# A minibinder interface on a YokE-like PH domain

A leucine projects from a helix of the target, a YokE-like PH domain-containing protein from Nocardioides, with a loop isoleucine and several basic side chains sharing the surrounding site. The starting design is a 65-residue minibinder with three helices. All structures and binding effects described here are computed, and none is measured.

Target sequence: MSRGPTAADVLADCAPYLDGETELLAFVVGRALNDRLLYVVTPRAVHVIRLGSGLGGRLRPKEQLGSWPRGEVEVEDGIASVRVGPHRAKVRLSDRGQAAEVARLAATPG

Starting binder sequence: MKKTEAELRRERRRKYRKMFRSFSDEDLQIMKMAIMDMPGEYDPGDPDYEDGLELVMAEYRRRRQ

The two are predicted to dock like this:
């Protein structure tokens, strides 16, 4: 069992992928087959980042799969999933609210 | 005044039940499969997994009766 990252974890670990932004509007972790994907929305952009295992069991960013200005990417708030561009992931039932907020913000220009 | 764990769980269960009852049969199937496909995301005994699975199956049974 693993807990998802905190906002502090995301800021500390994902800084290289956030284009200099330090404010997080929303984020959620989901599962795409064998990968964990982190969706991060900042004031200007939405980022999709692949996570992998790190020390202490905490998931760590491994690769940025995509980044788009907010409102410039197709998004979908599925029944049990979230999609940003080509990247769909299943989300925990308790994370549906966070996933919906990610989708809403990613679809809305900054 | 903060809510107890039991109160939070009751609110969560009520929310899930209401949501599942509002789903089409197709969407309910999608949700059921998503919950069943993600046991590695939960501990045994995790209220989100156990409550979600219980309530989705209860809604299936309700629809068949």
């Amino acid at each position: 069992m693993s807990r998802g990252p905190t906002a502090a974890d995301v800021l500390a670990d994902c800084a290289p992928y956030l284009d200099g932004e330090t404010e997080l509007l929303a984020f959620v972790v989901g599962r795409a087959l064998n990968d964990r994907l982190l969706y991060v929305v900042t004031p200007r952009a939405v980022h999709v980042i692949r996570l992998g295992s790190g020390l202490g069991g905490r998931l760590r960013p491994k690769e940025q799969l995509g980044s788009w200005p907010r409102g410039e990417v197709e998004v979908e708030d599925g029944i049990a999933s979230v999609r940003v561009g080509p990247h769909r992931a299943k989300v925990r039932l308790s994370d549906r609210g966070q996933a919906a907020e990610v989708a809403r913000l990613a679809a809305t220009p900054g | 005044m903060k809510k107890t764990e039991a109160e939070l769980r009751r609110e969560r269960r009520r929310k899930y039940r209401k949501m599942f009852r509002s789903f089409s049969d197709e969407d309910l199937q999608i949700m059921k499969m998503a919950i069943m496909d993600m046991p590695g995301e939960y501990d045994p005994g995790d209220p989100d997994y156990e409550d979600g699975l219980e309530l989705v199956m209860a809604e299936y049974r309700r629809r068949r009766q």

## Contacts with target Ile79 and Ser94

The first variant, D27N, removes the charge from Asp27, which lies in binder helix 2 against target Ile79. The model predicts essentially unaltered binding. Asn27 keeps the same contact, suggesting that the charge matters little here, and Asp27 is retained.

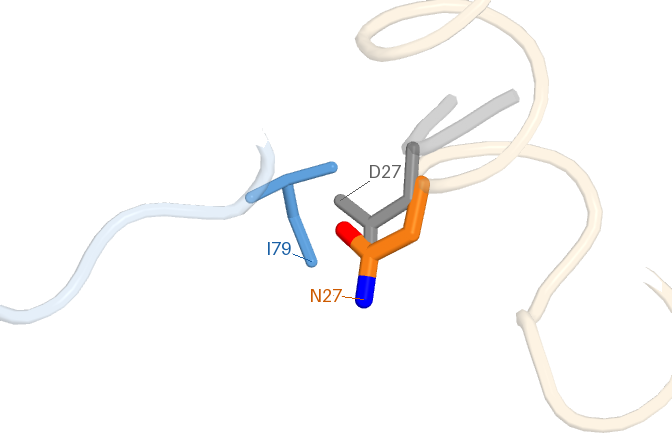
D27N beside target Ile79, with the old side chain in gray, the new one in orange and the target in blue. In every panel, a dashed line is a polar contact in that particular model; the description keeps to bonds found in a majority of the models.

D48H replaces an aspartate in binder helix 3 that rests on target Ser94 and hydrogen-bonds to its side chain and backbone. This variant is predicted to be a better binder than the starting design, and it is carried forward. His48 still lies against the serine, without the hydrogen bonds. A largely neutral ring may be easier to shield from water here than a carboxylate.

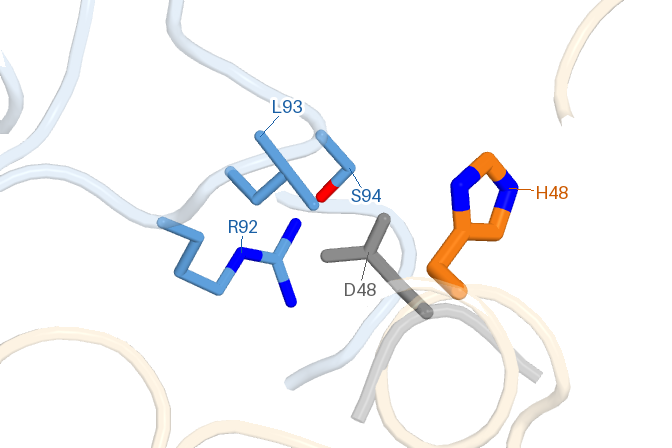
D48H with target Arg92, Leu93 and Ser94.

## The surface around target Leu93

M31I and D37E together alter binder helix 2, where Met31 spans target Ile79, Ala80 and Leu93, and Asp37 makes a salt bridge with target Lys90 and a backbone hydrogen bond with target Arg31. The model expects binding to fall sharply, and the pair is discarded. No reliable bound arrangement emerges. Either the branched isoleucine or the longer acid could fit poorly, but their effects cannot be separated.

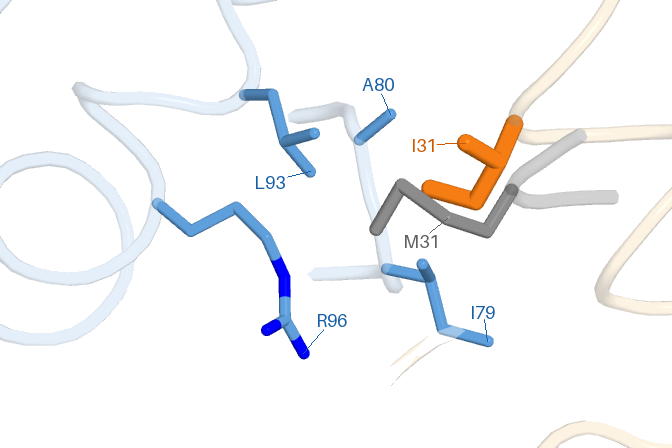
M31I with target Ile79, Ala80, Leu93 and Arg96.

F20H exchanges the ring of Phe20, which reaches from binder helix 1 to target Leu93. The prediction is greatly impaired binding, so Phe20 stays. The model cannot place this variant with confidence; a smaller, polar ring is plausibly a poor partner for leucine.

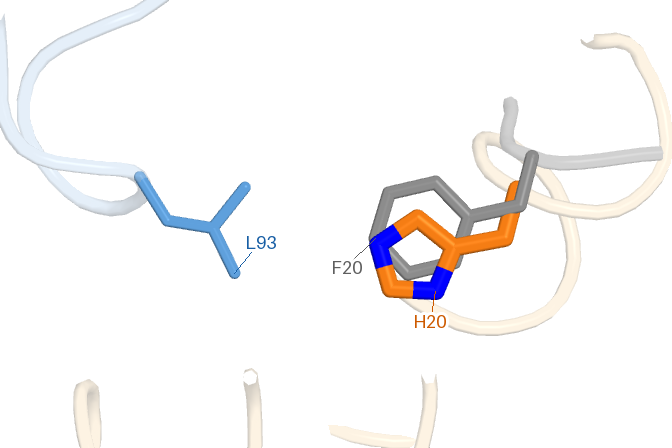
F20H beside target Leu93.

I35F enlarges a residue of binder helix 2 that only grazes target Leu93. The variant is expected to be a much poorer binder than the best design so far and is set aside. Its position on the target is uncertain, though one possibility is that a phenyl ring crowds the interface or the binder's own core.

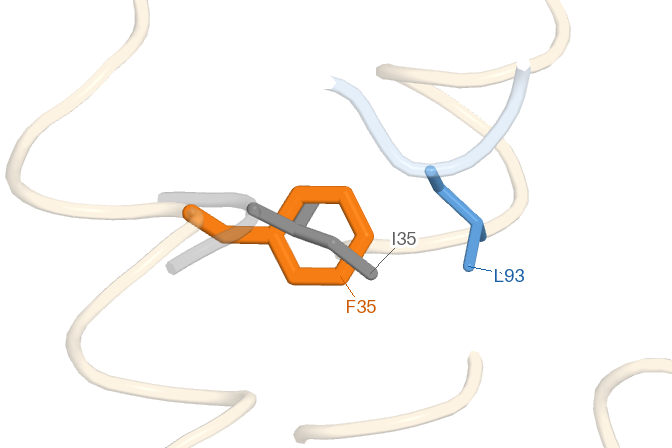
I35F beside target Leu93.

F23T and Y42I replace aromatic residues in the binder's loops. Phe23 covers target Ile79, while Tyr42 lies along target Arg92 and hydrogen-bonds to the backbone of target Leu93. Binding is expected to drop steeply, and neither change is kept. No dependable complex is obtained. Both rings and the tyrosine hydroxyl are gone, and any of these losses could contribute.

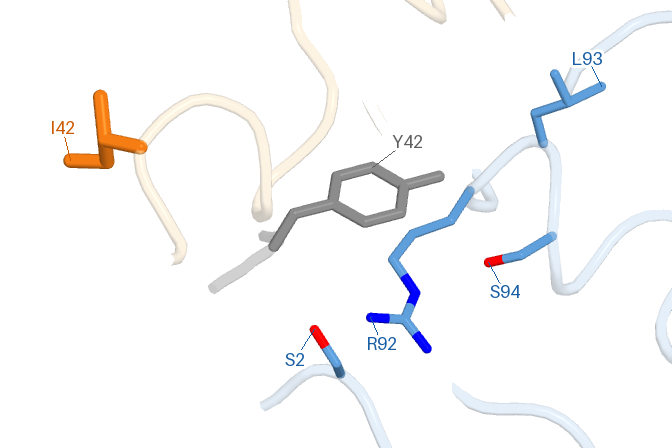
Y42I, overlaid on the earlier design's pose, with target Ser2, Arg92, Leu93 and Ser94.

## The end of helix 2 and the adjoining loop

D37H removes the binder acid that pairs with target Lys90 and makes a backbone hydrogen bond with target Arg31. The model predicts impaired binding, so Asp37 remains. His37 finds no lasting partner, although binder Asp46 gains a salt bridge with target Arg92. That new pairing apparently does not make up for the lost interactions.

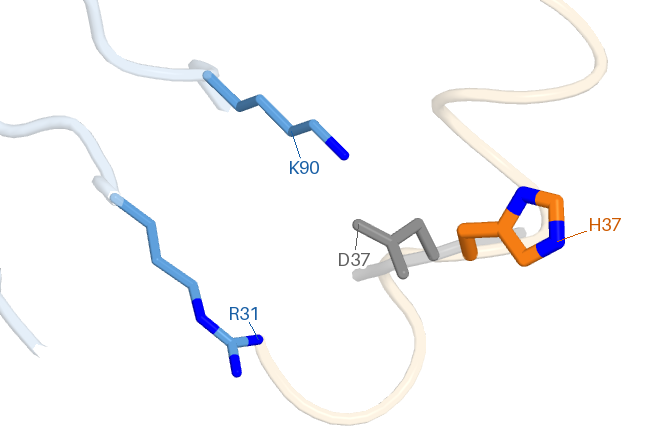
D37H with target Arg31 and Lys90.

G40D adds an acidic side chain late in binder helix 2, where Gly40 has no stable contact with the target. This variant is predicted to bind better than the best design so far and takes its place. Asp40 merely brushes target Met1, which does not explain the gain. Longer-range attraction to the target's arginines is one possibility.

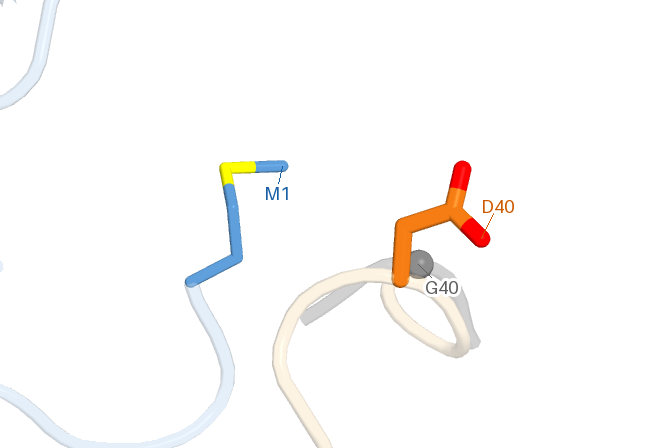
G40D beside target Met1.

D27K reverses the binder's charge beside target Ile79, while D40W puts a large ring in place of the aspartate that brushes target Met1. The model expects a large fall in binding, and both aspartates stay. Binder Lys27 still meets target Ile79, Trp40 lies against target Arg31 and Arg36, and binder Asp43 gains contact with target Met1. Binder Ile35, however, leaves target Leu93. Losing that contact, or making the binder more positive near a basic site, may outweigh the added packing.

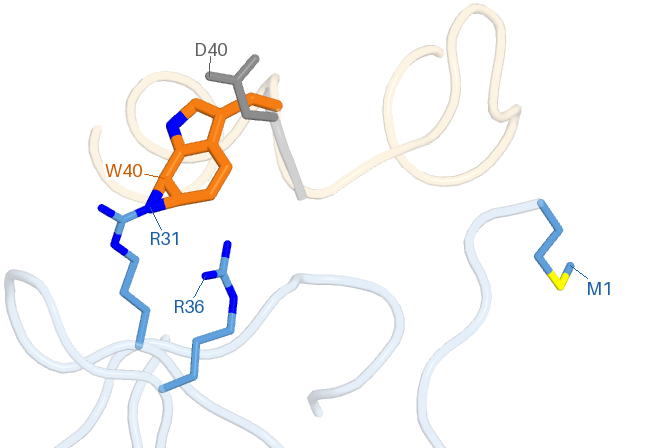
D40W with target Met1, Arg31 and Arg36.

P39K replaces a proline in binder helix 2 that has no regular target partner, and D43P replaces a loop aspartate that touches and hydrogen-bonds to target Ser2. The computed result is improved binding, and both changes are carried forward. Neither new residue holds a target contact, but binder Tyr42 gains a hydrogen bond to the backbone of target Ser94. The pair may act indirectly, by reshaping the backbone around the tyrosine.

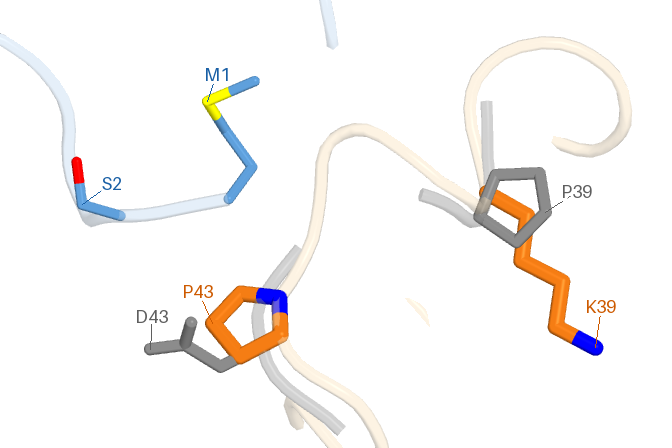
D43P and P39K with target Met1 and Ser2.

## The body of helix 2

A34S adds a hydroxyl to binder Ala34, which lightly touches target Ala80 and Lys90. The variant is predicted to be on par with the best design so far, which keeps its alanine. Ser34 makes similarly faint contact with target Ala80 and Val91, so either small residue seems to fit.

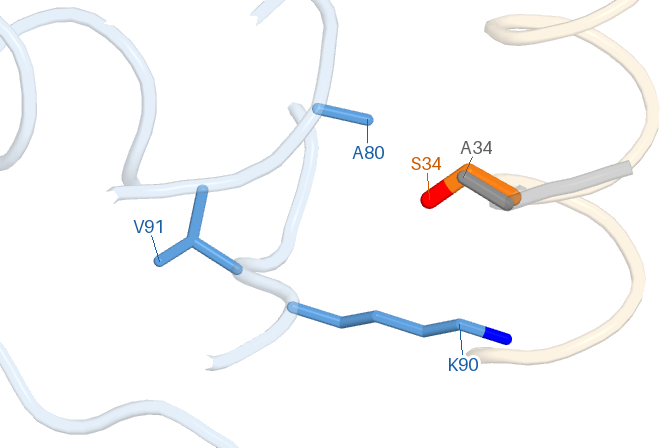
A34S with target Ala80, Lys90 and Val91.

M31A shortens the binder methionine that spans target Ile79, Ala80 and Leu93, and M38R replaces the one lying across target Arg31, Lys90, Val91 and Arg92. Binding is expected to fall a long way, and the methionines are retained. The model gives no trustworthy placement. Alanine could leave a cavity and arginine could be repelled by the basic surface, but this variant isolates neither effect.

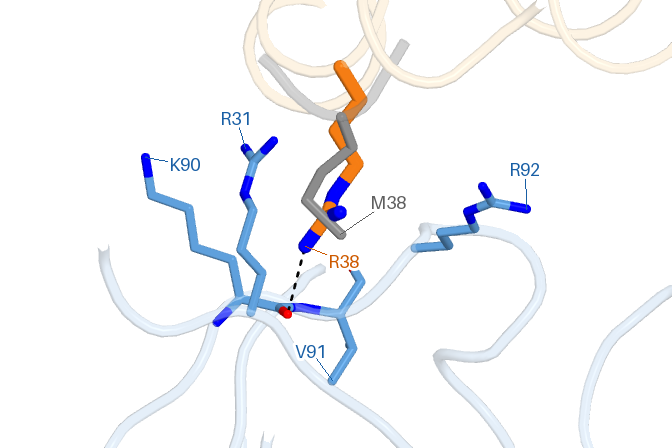
M38R with target Arg31, Lys90, Val91 and Arg92.

I30P puts proline where binder Ile30 rests on target Ile79. The model predicts severely impaired binding, and the change is dropped. Pro30 scarcely reaches that isoleucine, although binder Met31 gains contact with target Arg96. Proline lacks the amide hydrogen used in helical hydrogen bonding, so it probably distorts the helix as well as reducing the packing.

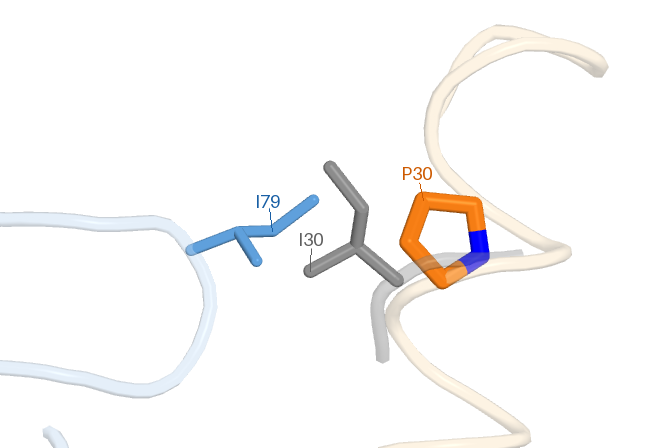
I30P beside target Ile79.

## The binder's loops and their neighbouring helices

D40E lengthens binder Asp40, now without a persistent target contact, and H48E puts an acid where binder His48 meets target Ser94. The variant is expected to bind far less well than the best design so far and is not adopted. Glu40 forms a salt bridge with target Arg31, Glu48 hydrogen-bonds to target Ser94, and binder Met31 reaches target Arg96. Yet binder Tyr42 loses its hydrogen bonds to that serine, and binder Ile35 leaves target Leu93. The new polar contacts may come at the expense of more useful ones.

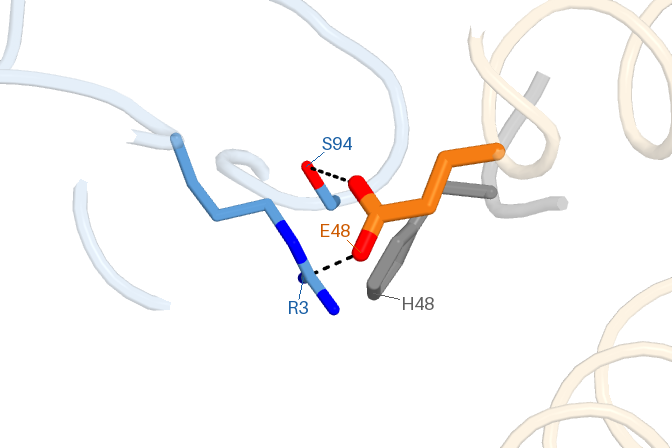
H48E with target Arg3 and Ser94.

F23H places a polar ring in the binder loop where Phe23 covers target Ile79. The model expects binding to fall, so Phe23 is kept. His23 only skims target Ile79 and Arg96, and target Leu93 gains contact with binder Met19 while losing binder Met31. Histidine appears to cover this nonpolar patch less well.

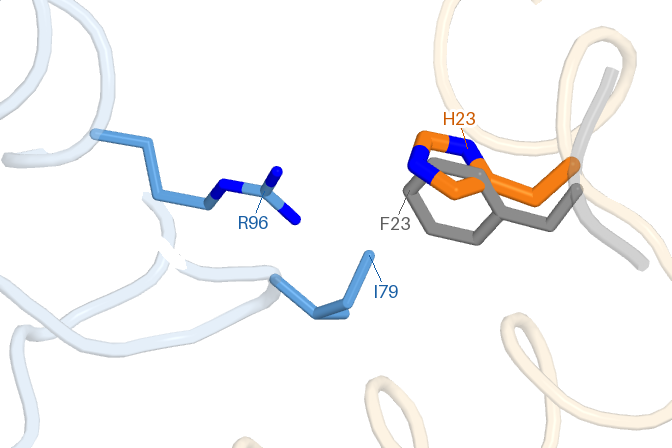
F23H with target Ile79 and Arg96.

Y42D replaces the binder tyrosine that lies along target Arg92 and hydrogen-bonds to target Leu93 and Ser94. Predicted binding is greatly impaired, and Tyr42 stays. Asp42 hardly reaches the arginine, while binder Glu41 loses its packing and backbone hydrogen bond there and settles against target Arg31. A short acid seemingly cannot replace the tyrosine's reach and surface, even beside a positive charge.

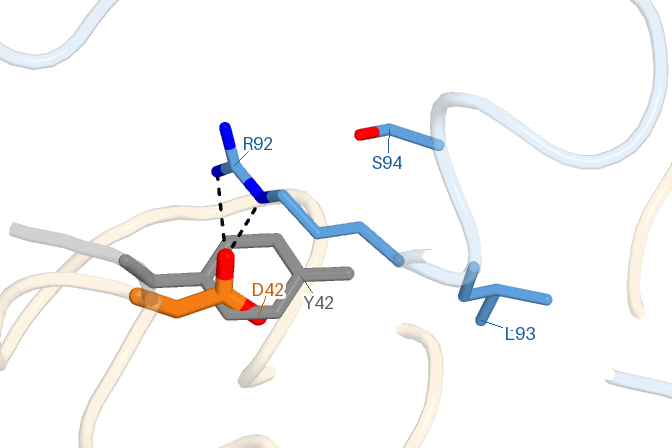
Y42D with target Arg92, Leu93 and Ser94.

P43I changes the binder's loop proline, which makes no sustained contact with the target. The variant is predicted to roughly match the best design so far, and Pro43 is retained. Ile43 just grazes target Arg3, and the result suggests that proline itself is not essential here.

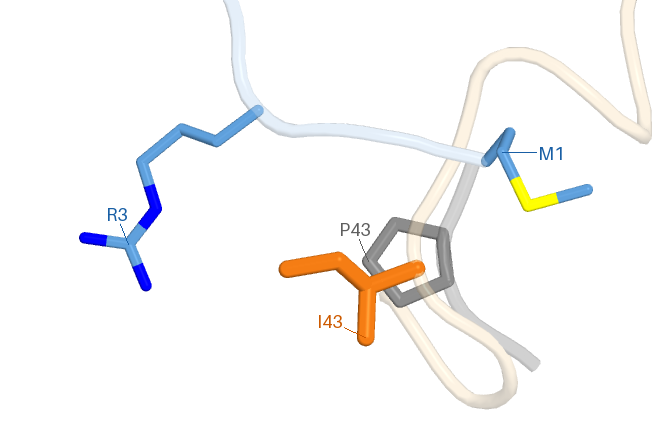
P43I with target Met1 and Arg3.

F20M and D27I alter the binder residues resting on target Leu93 and Ile79, respectively. The model expects binding to fall heavily, and the pair is rejected. The bound geometry is unresolved. Loss of the phenyl ring would be consistent with F20H, but a contribution from Ile27 cannot be excluded.

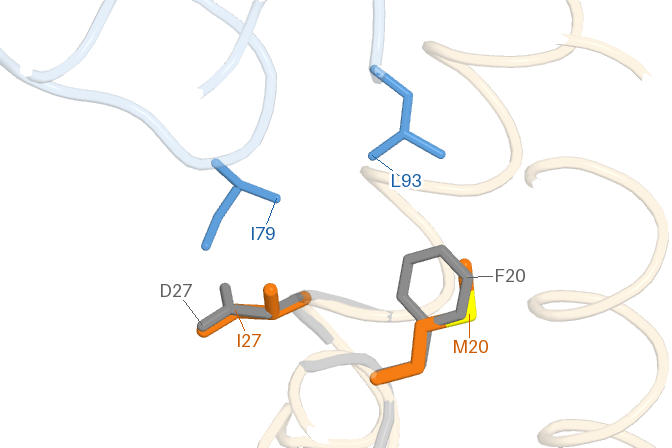
F20M and D27I, overlaid on the earlier design's pose, with target Ile79 and Leu93.

## The interface as a whole

The best design overall carries P39K, G40D, D43P and D48H. It is predicted to bind far better than the starting design, through a confidently modelled interface.

Final binder sequence: MKKTEAELRRERRRKYRKMFRSFSDEDLQIMKMAIMDMKDEYPPGDPHYEDGLELVMAEYRRRRQ

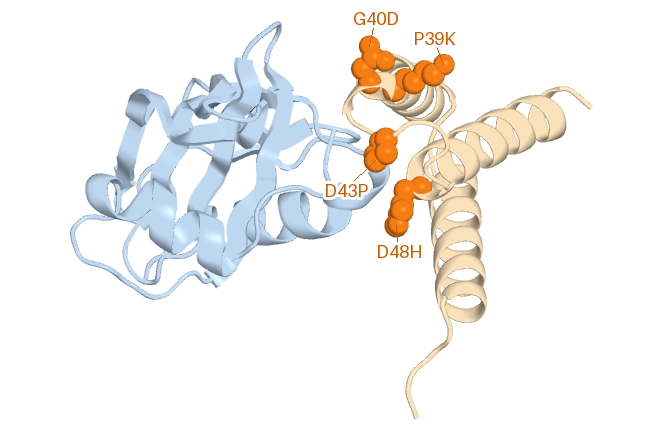
The final complex, with the target in pale blue, the binder in pale orange and side chains that differ from the start as orange spheres.

The predictions favor a nonpolar cover over target Leu93 and Ile79, formed by phenyl rings at binder positions 20 and 23 together with Ile30, Met31 and Ile35. Against the target's basic Arg31, Arg36, Lys90 and Arg92, they favor binder Met38 flanked by the acids Asp37 and Glu41. Binder position 42 calls for tyrosine, which combines packing on target Arg92 with hydrogen bonds to target Leu93 and Ser94. Nearby in the binder, histidine is preferred to aspartate at 48, aspartate to glycine at 40, and Lys39 with Pro43 to the original pair.

Binder positions 27, 34 and 43 each tolerate at least one alternative. The predictions argue against polar rings over the nonpolar patch, a bulky ring at binder position 35, proline at 30, and loss of the acid at 37. They also disfavor variants that gain peripheral contacts while giving up existing ones with target Leu93 and Ser94.